This site on an Enterococcus protein containing an SseB C-terminal domain poses a mixed chemical problem. Nonpolar side chains from helices and strands lie among acidic residues, an arginine and accessible backbone groups. A binder must cover the greasy surface while giving nearby polar groups a partner or access to water.

Target sequence: MSIGIPREYPEFFVDKCKKIFKKETKINKAFLLQMVRKNLQKSYLLVIDSKDEDQILPYVSISNKVQKYLGKEDILDIISLNSDFGRNVTKEYNPFYEK

Starting nanobody: QVQLQESGGGLVQAGGSLRLSCAASGTTISDYNTGWYRQAPGKERELVAGINFPGETKYADSVKSRFTISRDNAKNTVYLQMNSLKPEDTAVYYCAANRGGFPNFDYWGQGTQVTVSS

Co-folded model of the target and the binder:
């Protein structure tokens, strides 16, 4: 598994996320990365810092609002910045959104 | 081809416990986001617990602290431990999985009935 900045950065998707997150009072910070699994499958990795970390509905709401700005075959994984995994994959990168 | 099989449902008295299992085949379940839904007769389907591919767990308010989702990668199985069961927990419970974020699950099990008597 490898994780880093997308080679083809999805500018339109990121711009839409910024506008949506600006209206969301609970999202503090967001990173966009790309993950390539050992079977060569790719997914965008959206790492967010949100106030409702253990609640399922905020993540459902975010997914429903942003998934449509990606291509039909694009996979989006959303994870918490406030986890060991989230902190490790983002430590060398800058957020695209910060409140 | 991804297949999900639930088990562990049954009849239990209020205050009791059950553990539901969701055995996956045709894939490695740890590459997926997995959730448990429930649906009581005449009610909308409710997502009650989820575990994402790194293992982060999330819960609906209605089951928080009583239910625990977990994953055993060696057995390719996701579990829902249900404690302190109430009659309102009576429902058909479904396991679901996808490659993306909640809630757009691509794969669903057949469901397992949980009945909680007073």

Numbering is sequential along each chain, not by an antibody scheme. All structures and binding outcomes here are computed, and none has been measured.

Initially, the binder's CDR2 meets a nonpolar patch around target Phe85 and the region around target Ile56, while CDR3 reaches target Leu76, Val60 and Ser63. This is the first working design, and each candidate is built from and compared with the working design of the moment.

## Candidate 1

G50R/F53Y/G101E is strongly disfavored by the calculation, and the variant cannot be placed reliably. In the working design, binder Gly50 grazes target Ile56, Phe53 rests against target Met35, Leu45, Asp77 and Phe85, and Gly101 shares a backbone hydrogen bond with target Leu76. Replacing glycines with charged residues could crowd the interface, and the new hydroxyl may suit the nonpolar patch poorly. These effects cannot be separated.

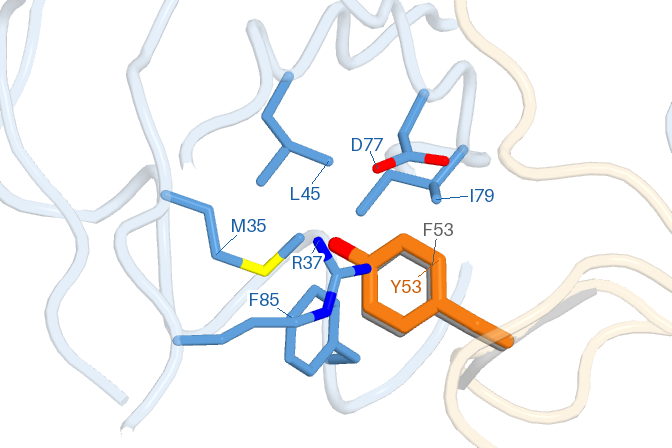
F53Y overlaid on the earlier pose near target Met35, Leu45, Asp77 and Phe85, with the old side chain gray, the new one orange and target residues blue. The close-ups each come from a single predicted structure, whose polar contacts are dashed; the text counts only contacts that most of the models share.

## Candidate 2

With K58L, computed binding goes down. Binder Lys58 hydrogen-bonds to the backbone of target Glu53 and lies along Asp54, Gln55, Ile56 and Tyr59. Leucine keeps the last three but cannot donate that bond. Binder Glu56 also leaves target Ile79, and binder Phe102 leaves target Ile56, so the cost may extend beyond the missing amine.

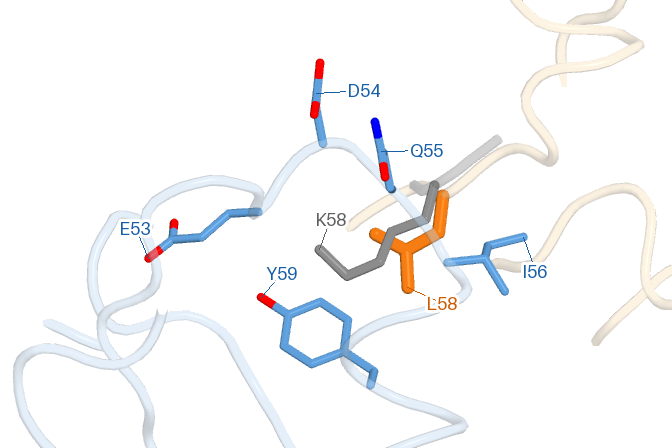
K58L beside target Glu53, Asp54, Gln55, Ile56 and Tyr59.

## Candidate 3

Y59F leaves predicted binding essentially unchanged. This CDR2 residue bonds to target Asp54 backbone to backbone, and phenylalanine keeps that link while adding one to target Ile56. The hydroxyl appears dispensable here, but the binder retains Tyr59.

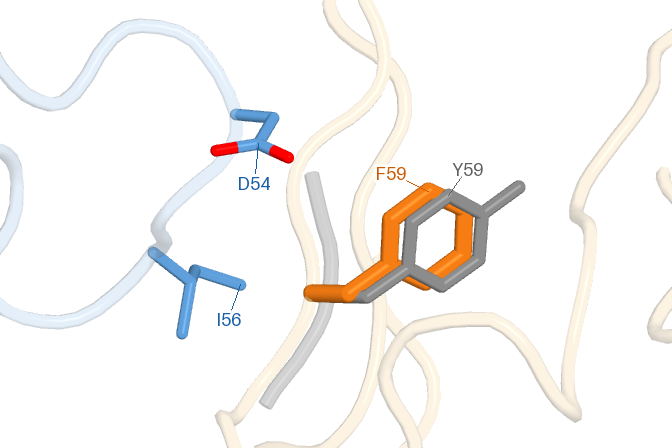
Y59F with target Asp54 and Ile56.

## Candidate 4

T57R is predicted to improve binding. Binder Thr57, in CDR2, has no persistent partner, and arginine only brushes target Asp54, while binder Asp61 loses its hydrogen bond to target Gln55. Attraction to the acidic loop is plausible, but the contacts do not explain the gain. Arg57 enters the working design.

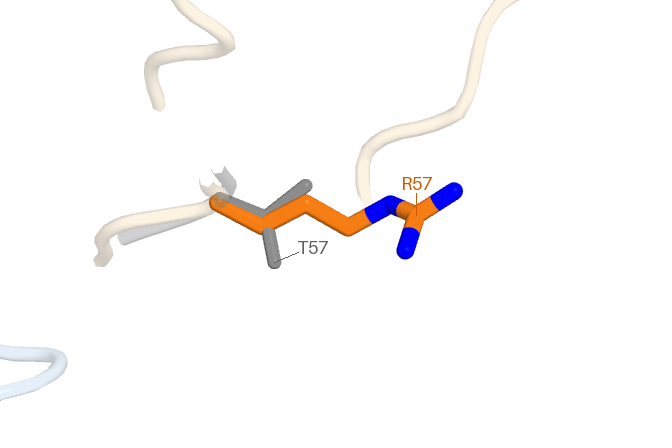
T57R, with no target residue close enough to be drawn.

## Candidate 5

The modelled interaction gets stronger with K58L/D106T, and both changes are carried forward. Binder Leu58 again gives up the bond to target Glu53, but now maintains contact from Asp54 through Ile56 and with target Tyr59. Position 106 in CDR3 has no lasting contact as either residue.

Elsewhere, binder Asp61 regains target Gln55, and the backbones of binder Arg99 and Gly101 bond to target Arg37 and Asp77, respectively. Binder Asp31 and Lys64 lose salt bridges to target Arg37 and Asp54, and Arg99 loses its bond to target Gln41. Removing Asp106 may ease repulsion from an acidic surface. However, both Arg57 and Thr106 are new since K58L was tried alone, so the cause of the reversal is unresolved.

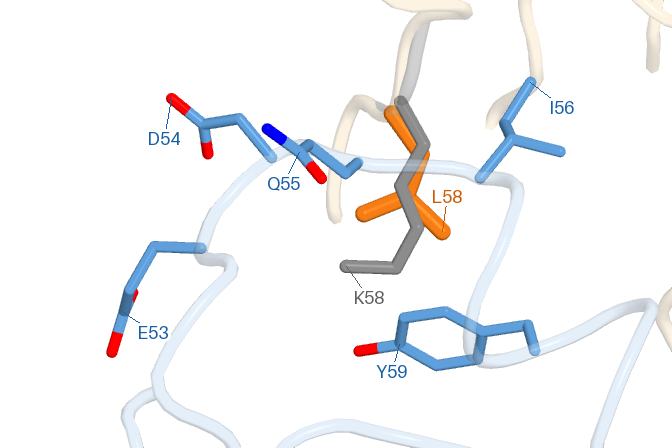
K58L against target Glu53, Asp54, Gln55, Ile56 and Tyr59.

## Candidate 6

Computed binding falls sharply with Y59F/G101L. Binder Phe59 preserves the backbone bonds to target Asp54 and Ile56. Leu101, however, trades glycine's bond to target Asp77 for a glancing contact with Leu76. The backbone links from binder Arg99 to target Arg37 and from Phe102 to target Asp77 also go, as does binder Phe53's contact with target Ile79. Since Y59F was neutral earlier, distortion of CDR3 by leucine is the likelier cause.

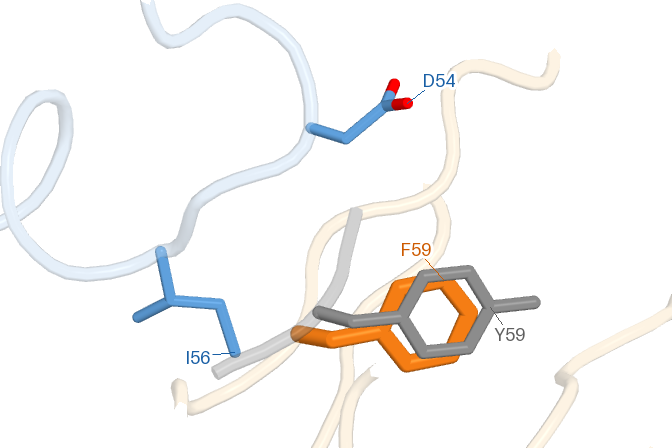
Y59F alongside target Asp54 and Ile56.

## Candidate 7

Y59F/F102M is predicted to impair binding severely, and the binder shifts position. Binder Phe102 had leaned on target Tyr59, with its backbone bonded to target Asp77 and Ile78. Methionine only skims target Gln67 and Lys72. Binder Phe59 loses its backbone pairing, and Leu58 leaves target Ile56, although Arg99 picks up target Gln41 and Ile75. A flexible chain may seat CDR3 less well than a ring, but F102M is not tested alone.

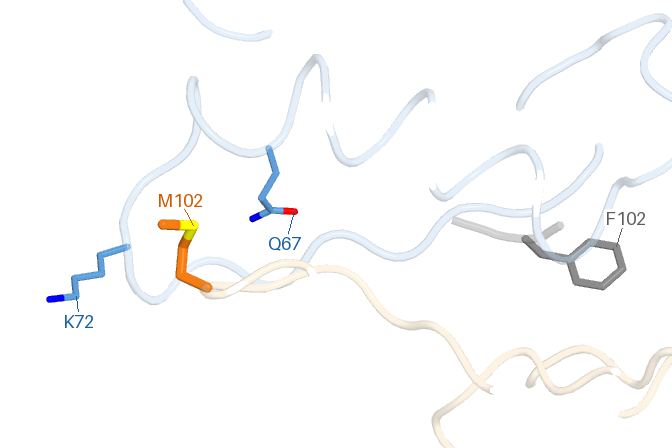
F102M near target Gln67 and Lys72, with the old binder overlaid on the new pose.

## Candidate 8

F102Y makes the modelled interaction much weaker. The binder's tyrosine lies against target Val60 and bonds through its backbone to Ser63, abandoning target Tyr59, Asp77 and Ile78. Binder Gly101 switches from target Asp77 back to Leu76, and a restored salt bridge from binder Asp31 to target Arg37 does not compensate. The added hydroxyl seems incompatible with the loop's previous seating.

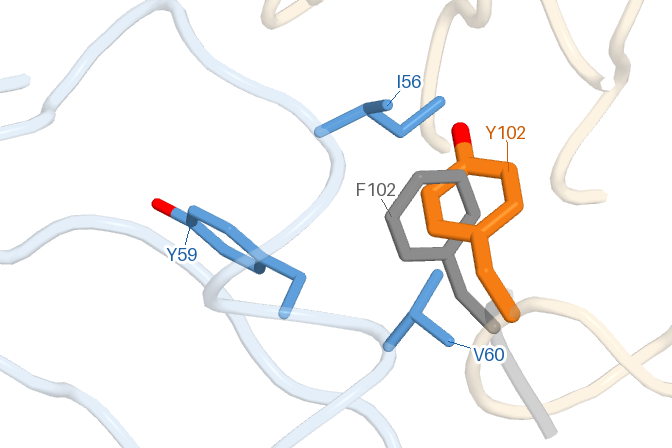
F102Y near target Ile56, Tyr59 and Val60, with the old binder overlaid on the new pose.

## Candidate 9

For F53M/E56S/F102R, computed binding drops steeply, and no dependable pose emerges. The binder loses both the Phe53 and Phe102 rings. Serine is also probably too short to reproduce binder Glu56's hydrogen bonds to target Ser83 and the Ser80 backbone. Any of these losses could matter.

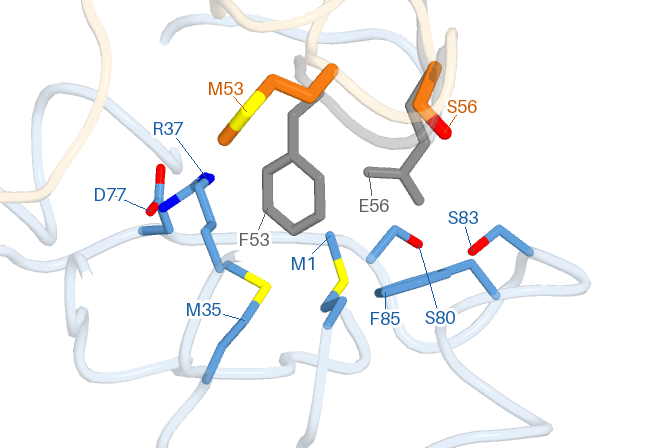
F53M and E56S overlaid on the earlier pose near target Met35, Asp77, Ser80, Ser83 and Phe85.

## Candidate 10

The calculation heavily disfavors G101P. Proline touches target Ser63, Gln67, Leu76 and Ile78, but glycine's backbone bond to Asp77 disappears. Binder Asn33 also loses target Asp77, and Phe102 leaves target Tyr59 while bonding to Ser63. Proline lacks an amide hydrogen and restricts the backbone. Together with the leucine variant, this suggests that the turn needs glycine's small size or flexibility more than extra contact.

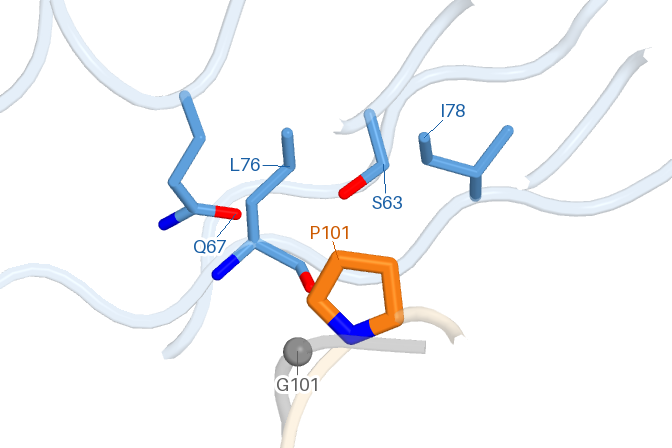
G101P among target Ser63, Gln67, Leu76 and Ile78, with the old binder overlaid on the new pose.

## Candidate 11

F53W brings a large fall in computed binding. Tryptophan retains target Met35 and Phe85, reaches Met1 and hydrogen-bonds to Asp77, while binder Lys64 recovers its salt bridge to target Asp54. Yet phenylalanine's contacts with target Leu45 and Ile79 are gone. The larger ring probably cannot settle as deeply into the patch.

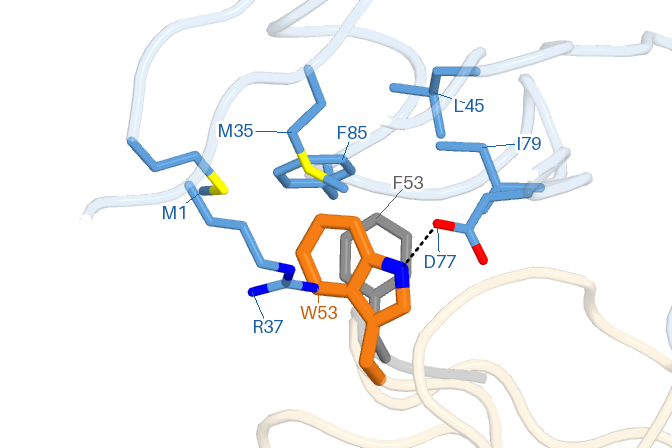
F53W with target Met1, Met35, Leu45, Asp77, Ile79 and Phe85.

## Candidate 12

The modelled interaction gets weaker with Y59M. Methionine keeps tyrosine's backbone bonds to target Asp54 and Ile56, but binder Phe102 loses its backbone bond to target Ile78. Given the neutral Y59F result, a ring here may support the binder's own structure. The local contacts offer no explanation.

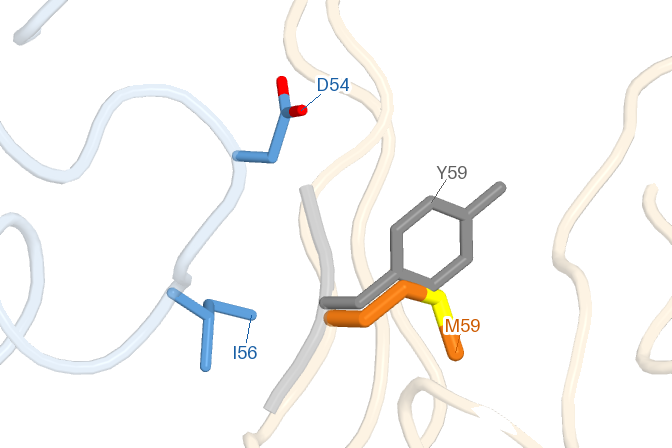
Y59M next to target Asp54 and Ile56.

## Candidate 13

N33L/F53Y/G101L is predicted to impair binding greatly, leaving the pose uncertain. Leucine cannot reproduce the side-chain hydrogen bond from binder Asn33, in CDR1, to target Asp77. Gly101, another partner of that aspartate, is replaced too, and Tyr53 brings a hydroxyl to the nonpolar patch. Stripping partners from a covered carboxylate could be costly, though no single change can be blamed.

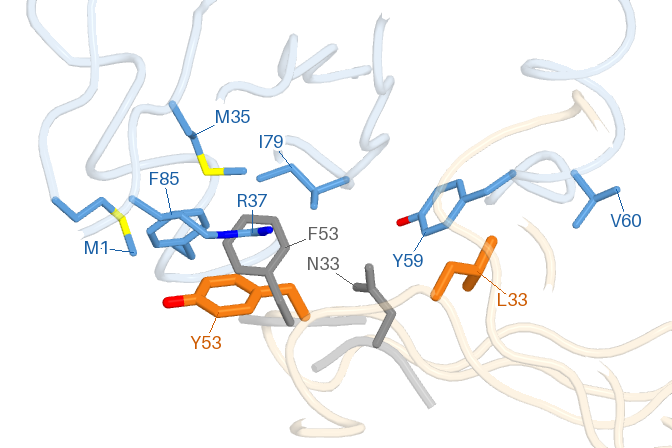
F53Y and N33L with target Met35, Arg37, Tyr59, Val60, Ile79 and Phe85.

## Candidate 14

Computed binding goes up with T34S/G50I/P103F, which becomes the working design. Binder Ile50 sits against target Ile56, which glycine only grazed. Phe103 keeps proline's contacts with target Val60 and Ser63 but not Tyr59. Position 34 has no regular target partner before or after.

Binder Glu56 regains target Ile79 and Lys64 regains target Asp54, while hydrogen bonds from binder Asp61 to target Gln55, Arg99 to target Arg37 and Phe102 to target Ile78 lapse. Fuller nonpolar coverage of the helix is a reasonable explanation, but the credit belongs to the set.

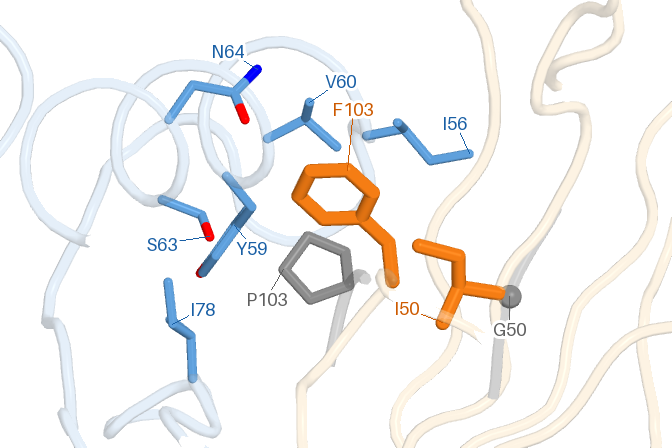
P103F and G50I beside target Ile56, Tyr59, Val60 and Ser63.

## Candidate 15

F53V is strongly disfavored by the calculation, which finds no trustworthy placement. Binder Phe53 spans target Met35, Leu45, Asp77, Ile79 and Phe85. Valine is nonpolar but probably too short to do so. With the tryptophan result, this points to a requirement for shape as well as hydrophobicity.

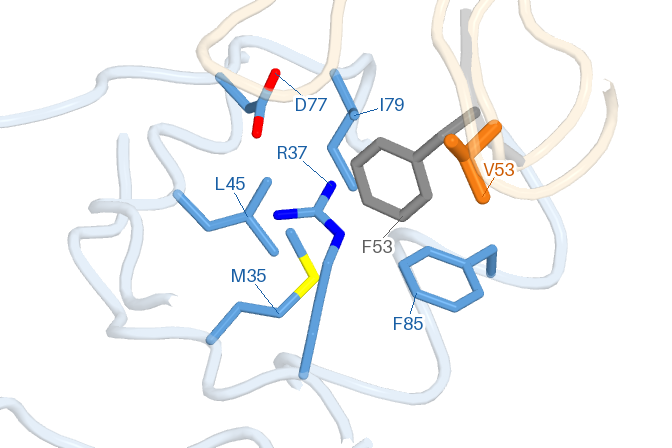
F53V overlaid on the earlier pose near target Met35, Leu45, Asp77, Ile79 and Phe85.

## Candidate 16

With L58G/F102V, the modelled interaction weakens greatly. Binder Gly58 keeps only faint contact with target Gln55 and Ile56. Val102 still touches target Tyr59 and Ile78 and adds Val60 and Asp77, but loses Ser63 and the backbone bond to Asp77. Binder Tyr59's backbone pairing and Glu56's bond to target Ser83 also vanish. Shrinking both side chains may loosen both loops.

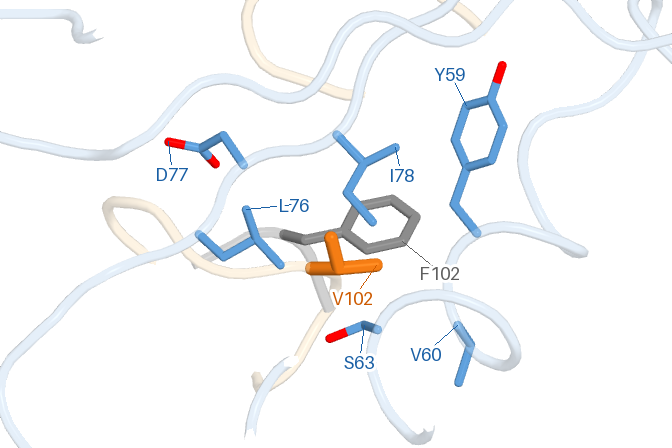
F102V among target Tyr59, Val60, Ser63, Asp77 and Ile78.

## Candidate 17

F53R/R99N/F102R sends computed binding far down, with no credible pose. Asparagine removes a positive charge near target Arg37, although binder Arg99 also lay against that residue and bonded through its backbone to target Gln41. Any relief is probably outweighed by putting charges where the two rings covered largely nonpolar surface.

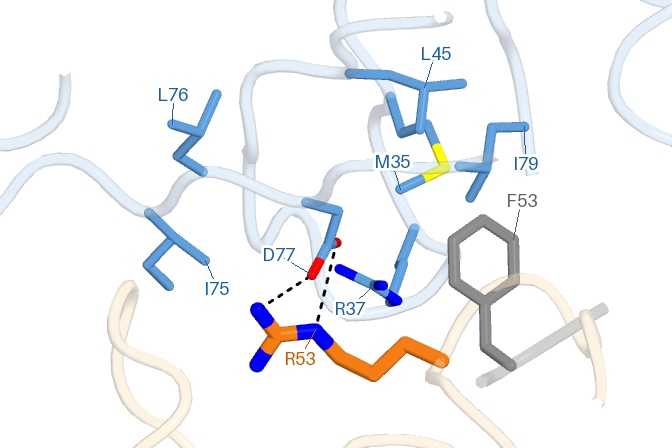
F53R with target Met35, Arg37, Leu45, Asp77 and Ile79.

## The resulting design

Candidate 14 is the best overall, carrying T34S/G50I/T57R/K58L/P103F/D106T. It is predicted to bind far better than the starting nanobody, with a confidently modelled interface.

Final sequence: QVQLQESGGGLVQAGGSLRLSCAASGTTISDYNSGWYRQAPGKERELVAIINFPGERLYADSVKSRFTISRDNAKNTVYLQMNSLKPEDTAVYYCAANRGGFFNFTYWGQGTQVTVSS

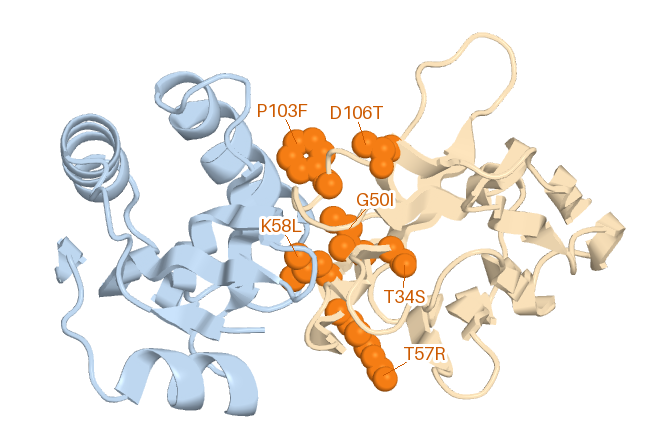
The final complex, with the target pale blue, the binder pale orange and side chains that differ from the start shown as orange spheres.

## What the predictions favor

The predictions favor phenylalanine at binder position 53, against target Met35, Leu45, Ile79 and Phe85, and at 102, against target Tyr59, Ser63 and Ile78. Glycine at 101 appears to let the CDR3 backbone meet target Asp77, which binder Asn33 also engages. Binder Glu56 and the backbone of an aromatic residue at 59 supply hydrogen bonds to target Ser80 and Ser83 and to target Asp54 and Ile56, respectively.

Around target Ile56 and Val60, the favored design uses nonpolar Ile50, Leu58 and Phe103, though each was gained only in combination and Leu58 depends on context. Binder Arg57 near the acidic loop is the only change favored on its own.

The calculations argue against resizing or adding polarity to the rings at binder 53 and 102, giving 101 a side chain, or buying extra contact at the expense of the hydrogen bonds around target Asp77.